A tryptophan near the start of the chain marks one end of a largely helical binding site on the target, a flagellin C-terminal domain-containing protein from a Poribacteria bacterium.

Target sequence: MISNANWRILEKTNRMLALNWEALKRARATEDKHTIKMAEMNYFQALQSVIVSTQNAVAQQTISTLSK

Starting minibinder: SEREVKLIKEQLEAAGVPEEIIEALGENLEKLARIVVNAIFSAFEAFGPDEFEEALEEYYEEDGLDEDDSAYVFYKRMMEDLKDPYEELWEELN

Structure prediction before any mutation:
């Protein structure tokens, strides 16, 4: 069973991804290349965090179960 | 959602997670699948299914990350499996 702390991290990273998607839409509307690039990098960082948090949650569950 | 759960199971099995642990996830597996699939669909909406793969590669190259990075490999495999379902859903909504 995934810990409550890891569930909170997963939910937070998912919300941050949504916020960064909204920020990317705003950045694209500015048509400023630098602003768009920064927003894209932030979006990819948030996307990576979703997967890393998922992998960490499963890994901690696996260690706890096998370690007894 | 059953397709989503199947995809996540396959990725966990490929990562070496014991089947005993995968079964113990139970309803948590569906919640994990929803989070990951929604993230990938968001990326498909943001960049387009074909363009997302290229943009992801640029991101990892700029950070100097290895192509063997576990998050990168996970995303590449998941997006290949999700392109057709995403395009089918998009056509139904539009």
């Amino acid at each position: 069973m995934i810990s409550n702390a890891n569930w909170r991290i997963l939910e937070k990273t998912n919300r941050m991804l949504a916020l960064n998607w909204e920020a990317l839409k705003r950045a694209r509307a500015t048509e400023d290349k630098h602003t768009i690039k920064m927003a894209e990098m932030n979006y990819f960082q948030a996307l990576q965090s979703v997967i890393v948090s998922t992998q960490n949650a499963v890994a901690q569950q696996t260690i706890s179960t096998l370690s007894k | 959602s059953e397709r989503e759960v199947k995809l996540i199971k396959e990725q966990l099995e490929a990562a070496g997670v014991p089947e005993e642990i995968i079964e113990a996830l139970g309803e948590n597996l569906e919640k994990l699948a929803r989070i990951v699939v929604n993230a990938i669909f968001s990326a498909f909406e943001a960049f387009g299914p074909d363009e997302f793969e290229e943009a992801l590669e640029e991101y990892y190259e700029e950070d100097g990350l290895d192509e063997d990075d576990s998050a990168y490999v996970f995303y590449k495999r998941m997006m290949e499996d999700l392109k057709d379902p995403y395009e089918e859903l998009w056509e139904e909504l539009n």

Every structure and outcome here reflects a computer's view of the interface, with nothing measured at the bench. Each round mutates the incumbent, the best binder so far, which stays in place unless the variant beats it.

Problem: Does predicted binding get worse or better with N28D?

Solution: Better, most likely, and the mutation is kept. In the binder's third helix, Asn28 rests against target Trp7. Aspartate preserves that contact, touches target Ile2 and hydrogen bonds to its backbone. A carboxylate is a strong acceptor, which may help secure this end of the target.

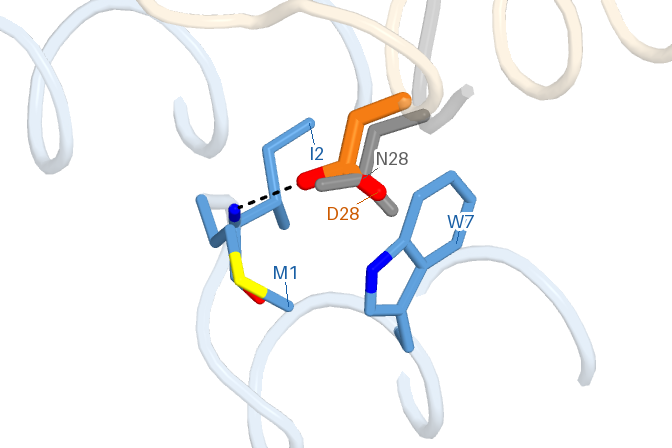
N28D beside target Met1, Ile2 and Trp7, with the old side chain gray, the new one orange and target residues blue. Here and below, any dashes link polar atoms that lie close in one sampled model; the description keeps to bonds found in a majority of the models.

Problem: Does K31Y render the binder less effective in the prediction?

Solution: No, about equally effective, so Lys31 stays. Both side chains lean on target Trp7 from the third helix, and a ring apparently offers little over lysine's long carbon stem.

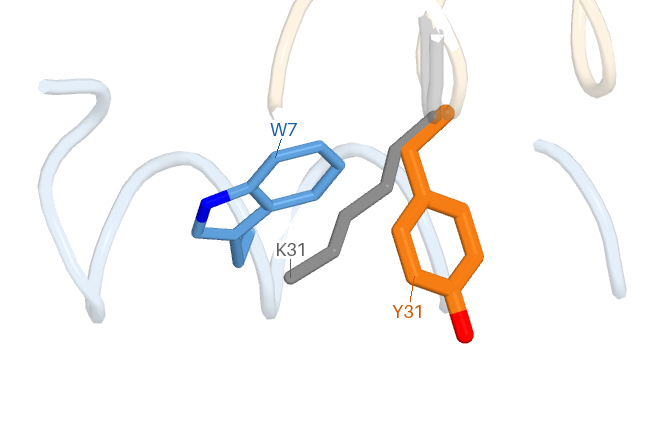
K31Y beside target Trp7.

Problem: Is modelled binding with L25F and A55S tighter, looser or the same?

Solution: Looser. In the second helix, Phe25 keeps leucine's contacts with target Ile2 and Gln61 and adds Val58. In the fourth, Ser55 meets target Phe44 as alanine does. Some contacts form elsewhere, but binder Val17 loses target Val58, and binder Leu32 loses target Ile2 and Trp7. The ring may displace its neighbours, though neither mutation is tested alone.

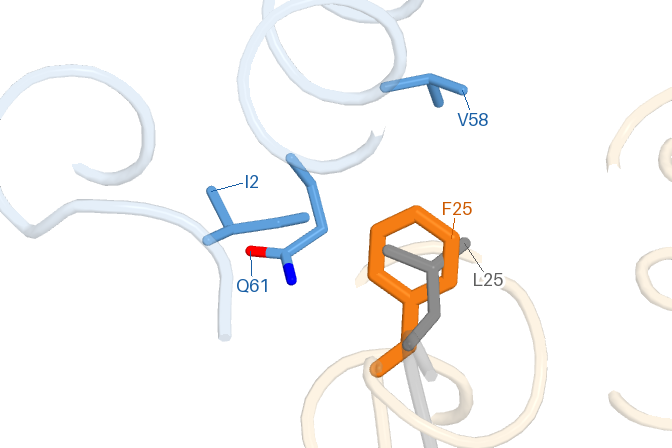
L25F with target Ile2, Val58 and Gln61.

Problem: Would a variant with A39Y and A46Q outcompete the incumbent?

Solution: No, it is predicted to lose badly. In the third helix, Ala39 grazes target Leu17, Tyr43, Leu47 and Val50, while Ala46 lies against target Trp21 and bonds through its backbone to Arg28. The variant cannot be placed reliably on the target. One or both larger side chains may lack room.

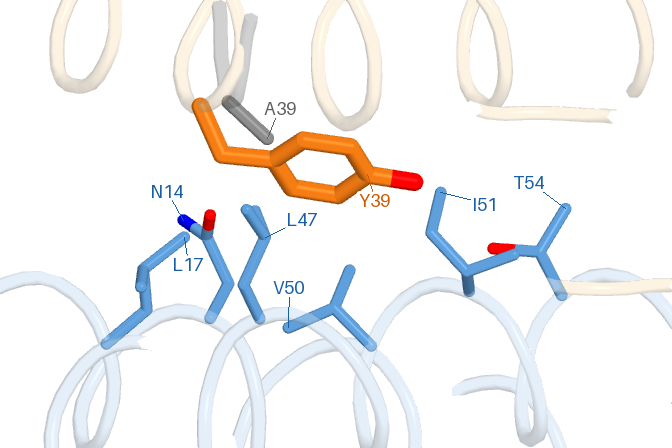
A39Y among target Asn14, Leu17, Leu47, Val50, Ile51 and Thr54.

Problem: Would S42V hurt the binder's grip?

Solution: Yes, binding is expected to weaken. Ser42, in the third helix, hydrogen bonds to target Tyr43. Valine has no hydroxyl and instead presses against target Trp21 and Tyr43, while binder Tyr75 loses a hydrogen bond elsewhere. The added packing seems a poor exchange for these polar links.

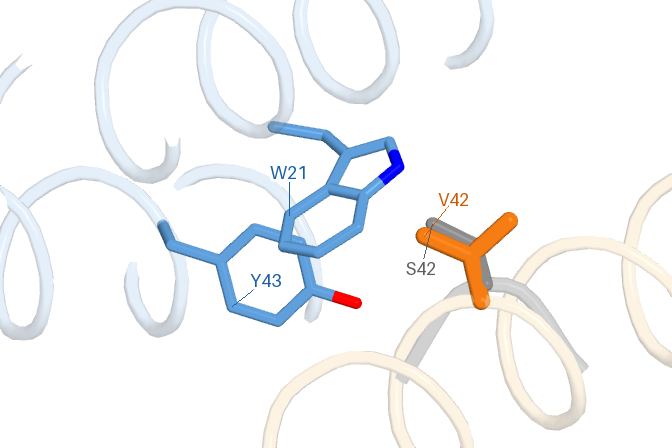
S42V with target Trp21 and Tyr43.

Problem: Can you tell whether D28L makes predicted binding worse or better?

Solution: Far worse, most likely. Leucine cannot reproduce the hydrogen bond from binder Asp28 to the backbone of target Ile2, and no dependable bound arrangement emerges. With aspartate ahead of asparagine and leucine far behind aspartate, this position appears to need a polar acceptor despite its greasy neighbours.

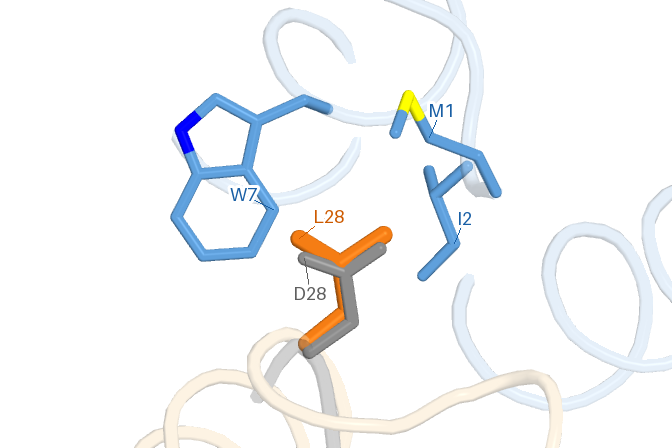
D28L beside target Met1, Ile2 and Trp7.

Problem: Does Y59L make the binder less effective?

Solution: Yes, the prediction is for weaker binding. From the fourth helix, Tyr59 touches target Phe44 and Gln45 and hydrogen bonds to Gln48. Leucine's shorter reach and missing hydroxyl may explain the loss, though the variant's placement is too uncertain to read its contacts.

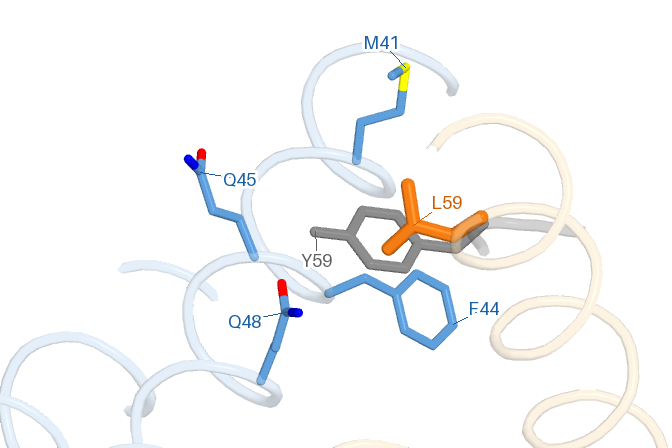
Y59L, laid onto the earlier design's pose, with target Met41, Phe44, Gln45 and Gln48.

Problem: Would pairing I21V with Y75T beat the incumbent for the target?

Solution: Yes, it is predicted to, and both mutations carry forward. In the second helix, Val21 retains isoleucine's contacts with target Thr62 and Thr65 and adds Gln61. In the fifth, Thr75 gives up tyrosine's hydrogen bond to the backbone of target Leu47 and only skims Leu47 and Ile51. Binder Tyr60 gains a hydrogen bond to target Gln48. Smaller side chains may let the helices settle differently, but this round cannot divide the credit.

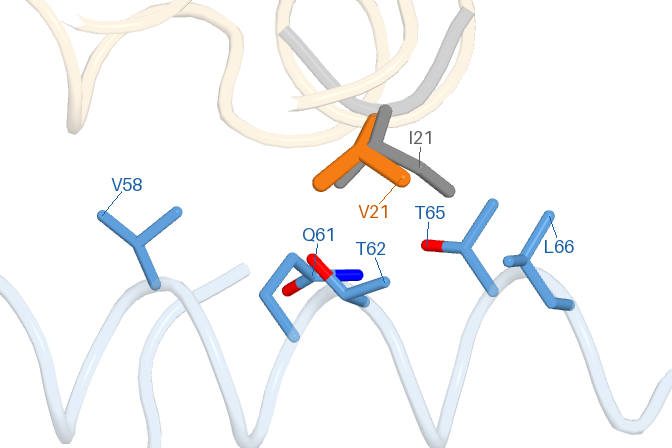
I21V with target Val58, Gln61, Thr62, Thr65 and Leu66.

Problem: What is your verdict on F47Q: tighter, looser or the same?

Solution: Looser, as computed. Late in the third helix, Phe47 nestles among target Leu24, Glu40, Tyr43 and Phe44. Glutamine makes only glancing contacts there, suggesting that this patch needs a broad nonpolar surface.

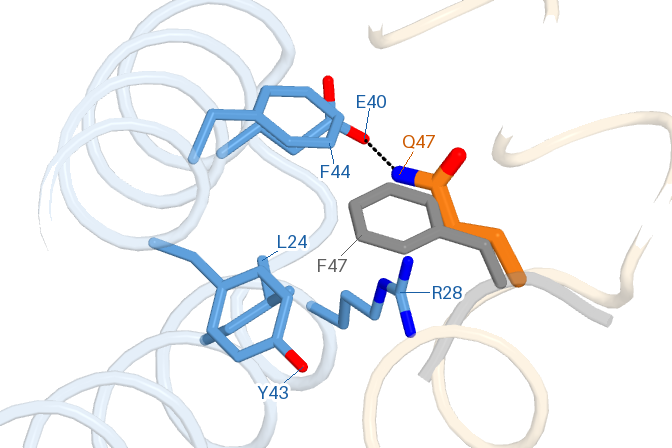
F47Q among target Leu24, Arg28, Glu40, Tyr43 and Phe44.

Problem: Would E58D with F74W outcompete the incumbent?

Solution: Plausibly not; they look evenly matched in the prediction, and neither mutation is kept. In the fourth helix, Asp58 loses glutamate's faint touch on target Lys37. In the fifth, Trp74 keeps phenylalanine's contact with target Ile51 and adds Thr54 and Gln55. Binder Ala24, however, loses its backbone bond to target Met1, so gains and losses may cancel.

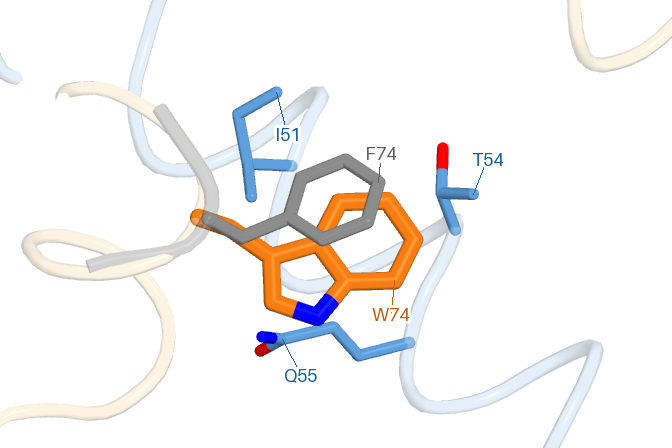
F74W with target Ile51, Thr54 and Gln55.

Problem: Would L12F loosen the binder's hold?

Solution: No, modelled binding holds steady, and Leu12 stays. This first-helix position touches target Val58 either way. The ring also reaches target Thr54, a gain perhaps offset by the lost bond between binder Tyr60 and target Gln48.

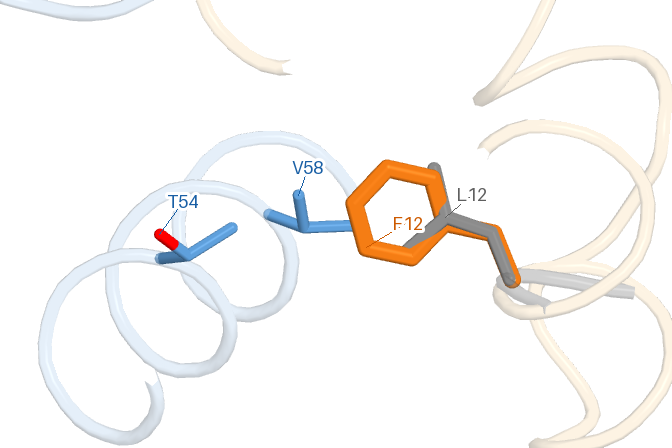
L12F beside target Thr54 and Val58.

Problem: Is binding expected to get worse or better with L32R?

Solution: Much worse, most likely. Leu32, in the third helix, sits among target Ile2, Trp7, Leu10 and Thr54. Arginine loses the threonine, and binder Asp28 parts from target Trp7, among other losses. Burying a charge in this oily cluster is probably costly.

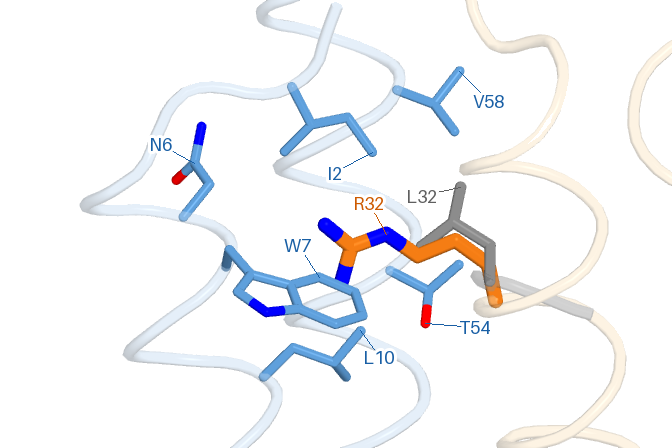
L32R among target Ile2, Asn6, Trp7, Leu10, Thr54 and Val58.

Problem: Does F74T render the binder less effective?

Solution: No, it is computed to be about as effective, and Phe74 remains. Threonine still meets target Ile51 and adds a hydrogen bond to Gln55. Together with the tryptophan round, this suggests a position that accepts quite different sizes.

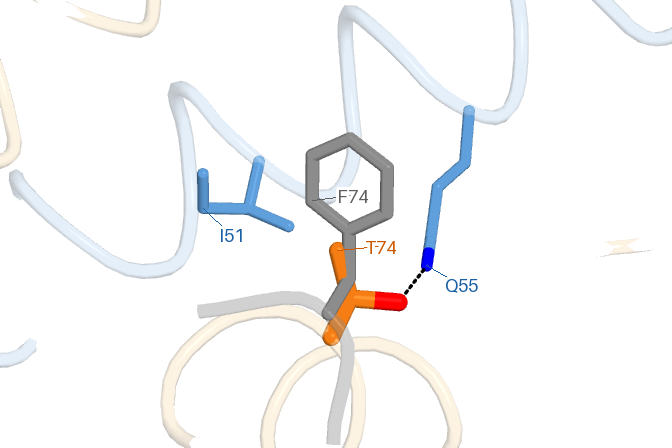
F74T with target Ile51 and Gln55.

Problem: Do A24E and A43L together give tighter, looser or unchanged predicted binding?

Solution: About unchanged, so the incumbent stands. In the second helix, Glu24 keeps the backbone bond to target Met1 and adds a hydrogen bond to Thr65. In the third, Leu43 keeps its backbone bond to target Tyr43 but shifts its packing from that ring to Phe44 and Leu47. Losses elsewhere, including binder Leu32's contact with target Ile2, may balance the gains.

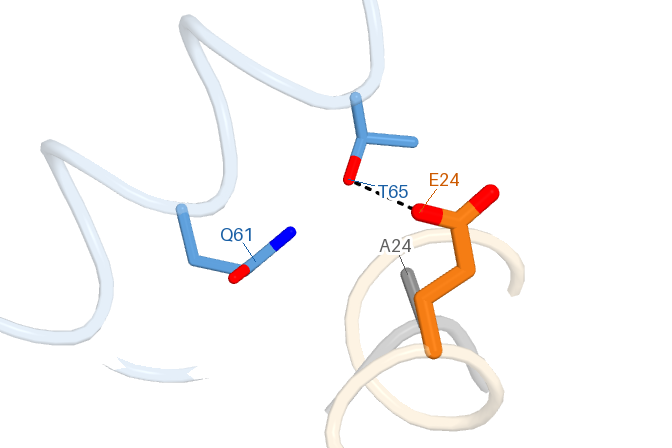
A24E beside target Gln61 and Thr65.

Problem: Would the F52A variant outcompete the incumbent?

Solution: Yes, plausibly, by the prediction, and it becomes the incumbent. In the fourth helix, Phe52 lies against target Phe44 and Leu47, whereas alanine scarcely reaches Phe44. Binder Leu56 picks up target Gln48. The contacts alone do not explain the gain, though removing the ring may relieve crowding.

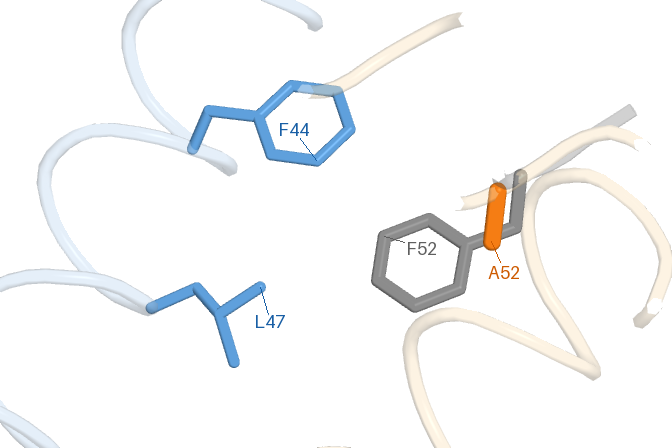
F52A with target Phe44 and Leu47.

Problem: Would L56F hurt the binder's grip?

Solution: Yes, it weakens modelled binding. Like leucine, the fourth-helix phenylalanine touches target Phe44 and Gln48. Yet binder Ala71 loses target Ile51, and binder Glu20 loses target Thr65, as though the extra bulk nudges the partners apart.

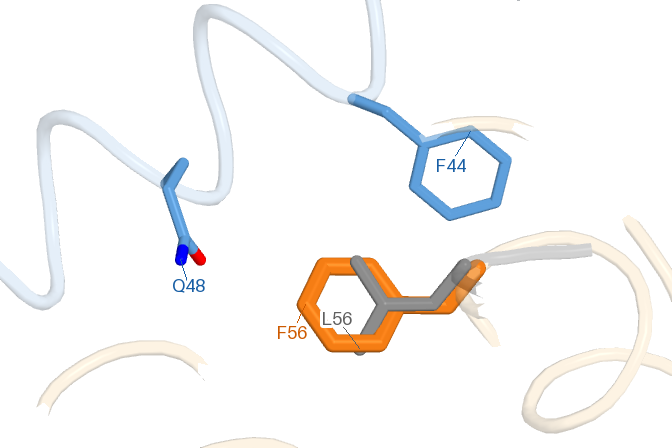
L56F beside target Phe44 and Gln48.

Problem: Does predicted binding get worse or better with L25F and L56R?

Solution: Worse, most likely. Binder Phe25 again adds target Val58. Binder Arg56 keeps target Phe44 but loses Gln48, which also loses its hydrogen bond from binder Thr75. Disturbing that glutamine may matter, but either mutation could be responsible.

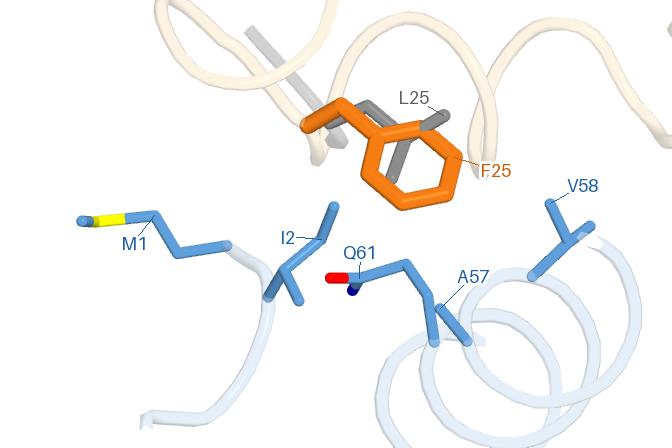
L25F among target Met1, Ile2, Ala57, Val58 and Gln61.

The best design carries N28D, I21V, Y75T and F52A. It is predicted to bind far better than the start, with a confidently modelled interface.

Final sequence: SEREVKLIKEQLEAAGVPEEVIEALGEDLEKLARIVVNAIFSAFEAFGPDEAEEALEEYYEEDGLDEDDSAYVFTKRMMEDLKDPYEELWEELN

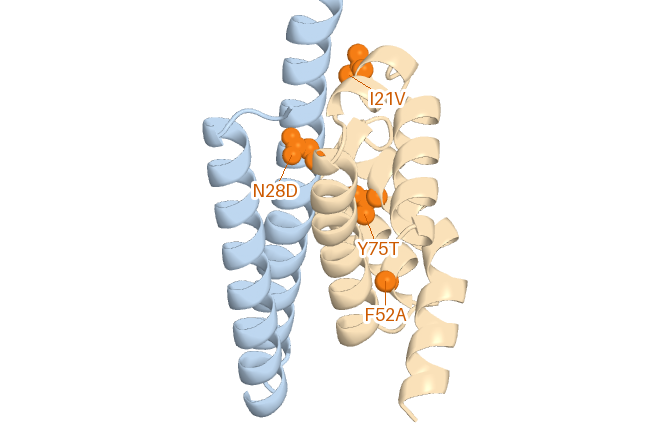
The final complex, with the target pale blue, the binder pale orange and side chains that differ from the start as orange spheres.

The predictions favor nonpolar anchors at two places: binder Leu32 against target Ile2, Trp7 and Leu10, and binder Phe47 against target Leu24, Tyr43 and Phe44. They also favor tyrosine over leucine at binder position 59, beside target Phe44. Polar side chains belong where they find partners: binder Asp28 at the backbone of target Ile2, binder Ser42 at target Tyr43, and binder Tyr60 and Thr75 at target Gln48.

Elsewhere on the binder, they prefer modest size: Ala52, Leu56, Val21 paired with Thr75, and the alanine pair at 39 and 46. Positions 12, 31 and 74 look more forgiving. The changes to avoid are a charge like arginine's at 32, a polar replacement at 47, greasy side chains at 28 or 42, and extra bulk at 56.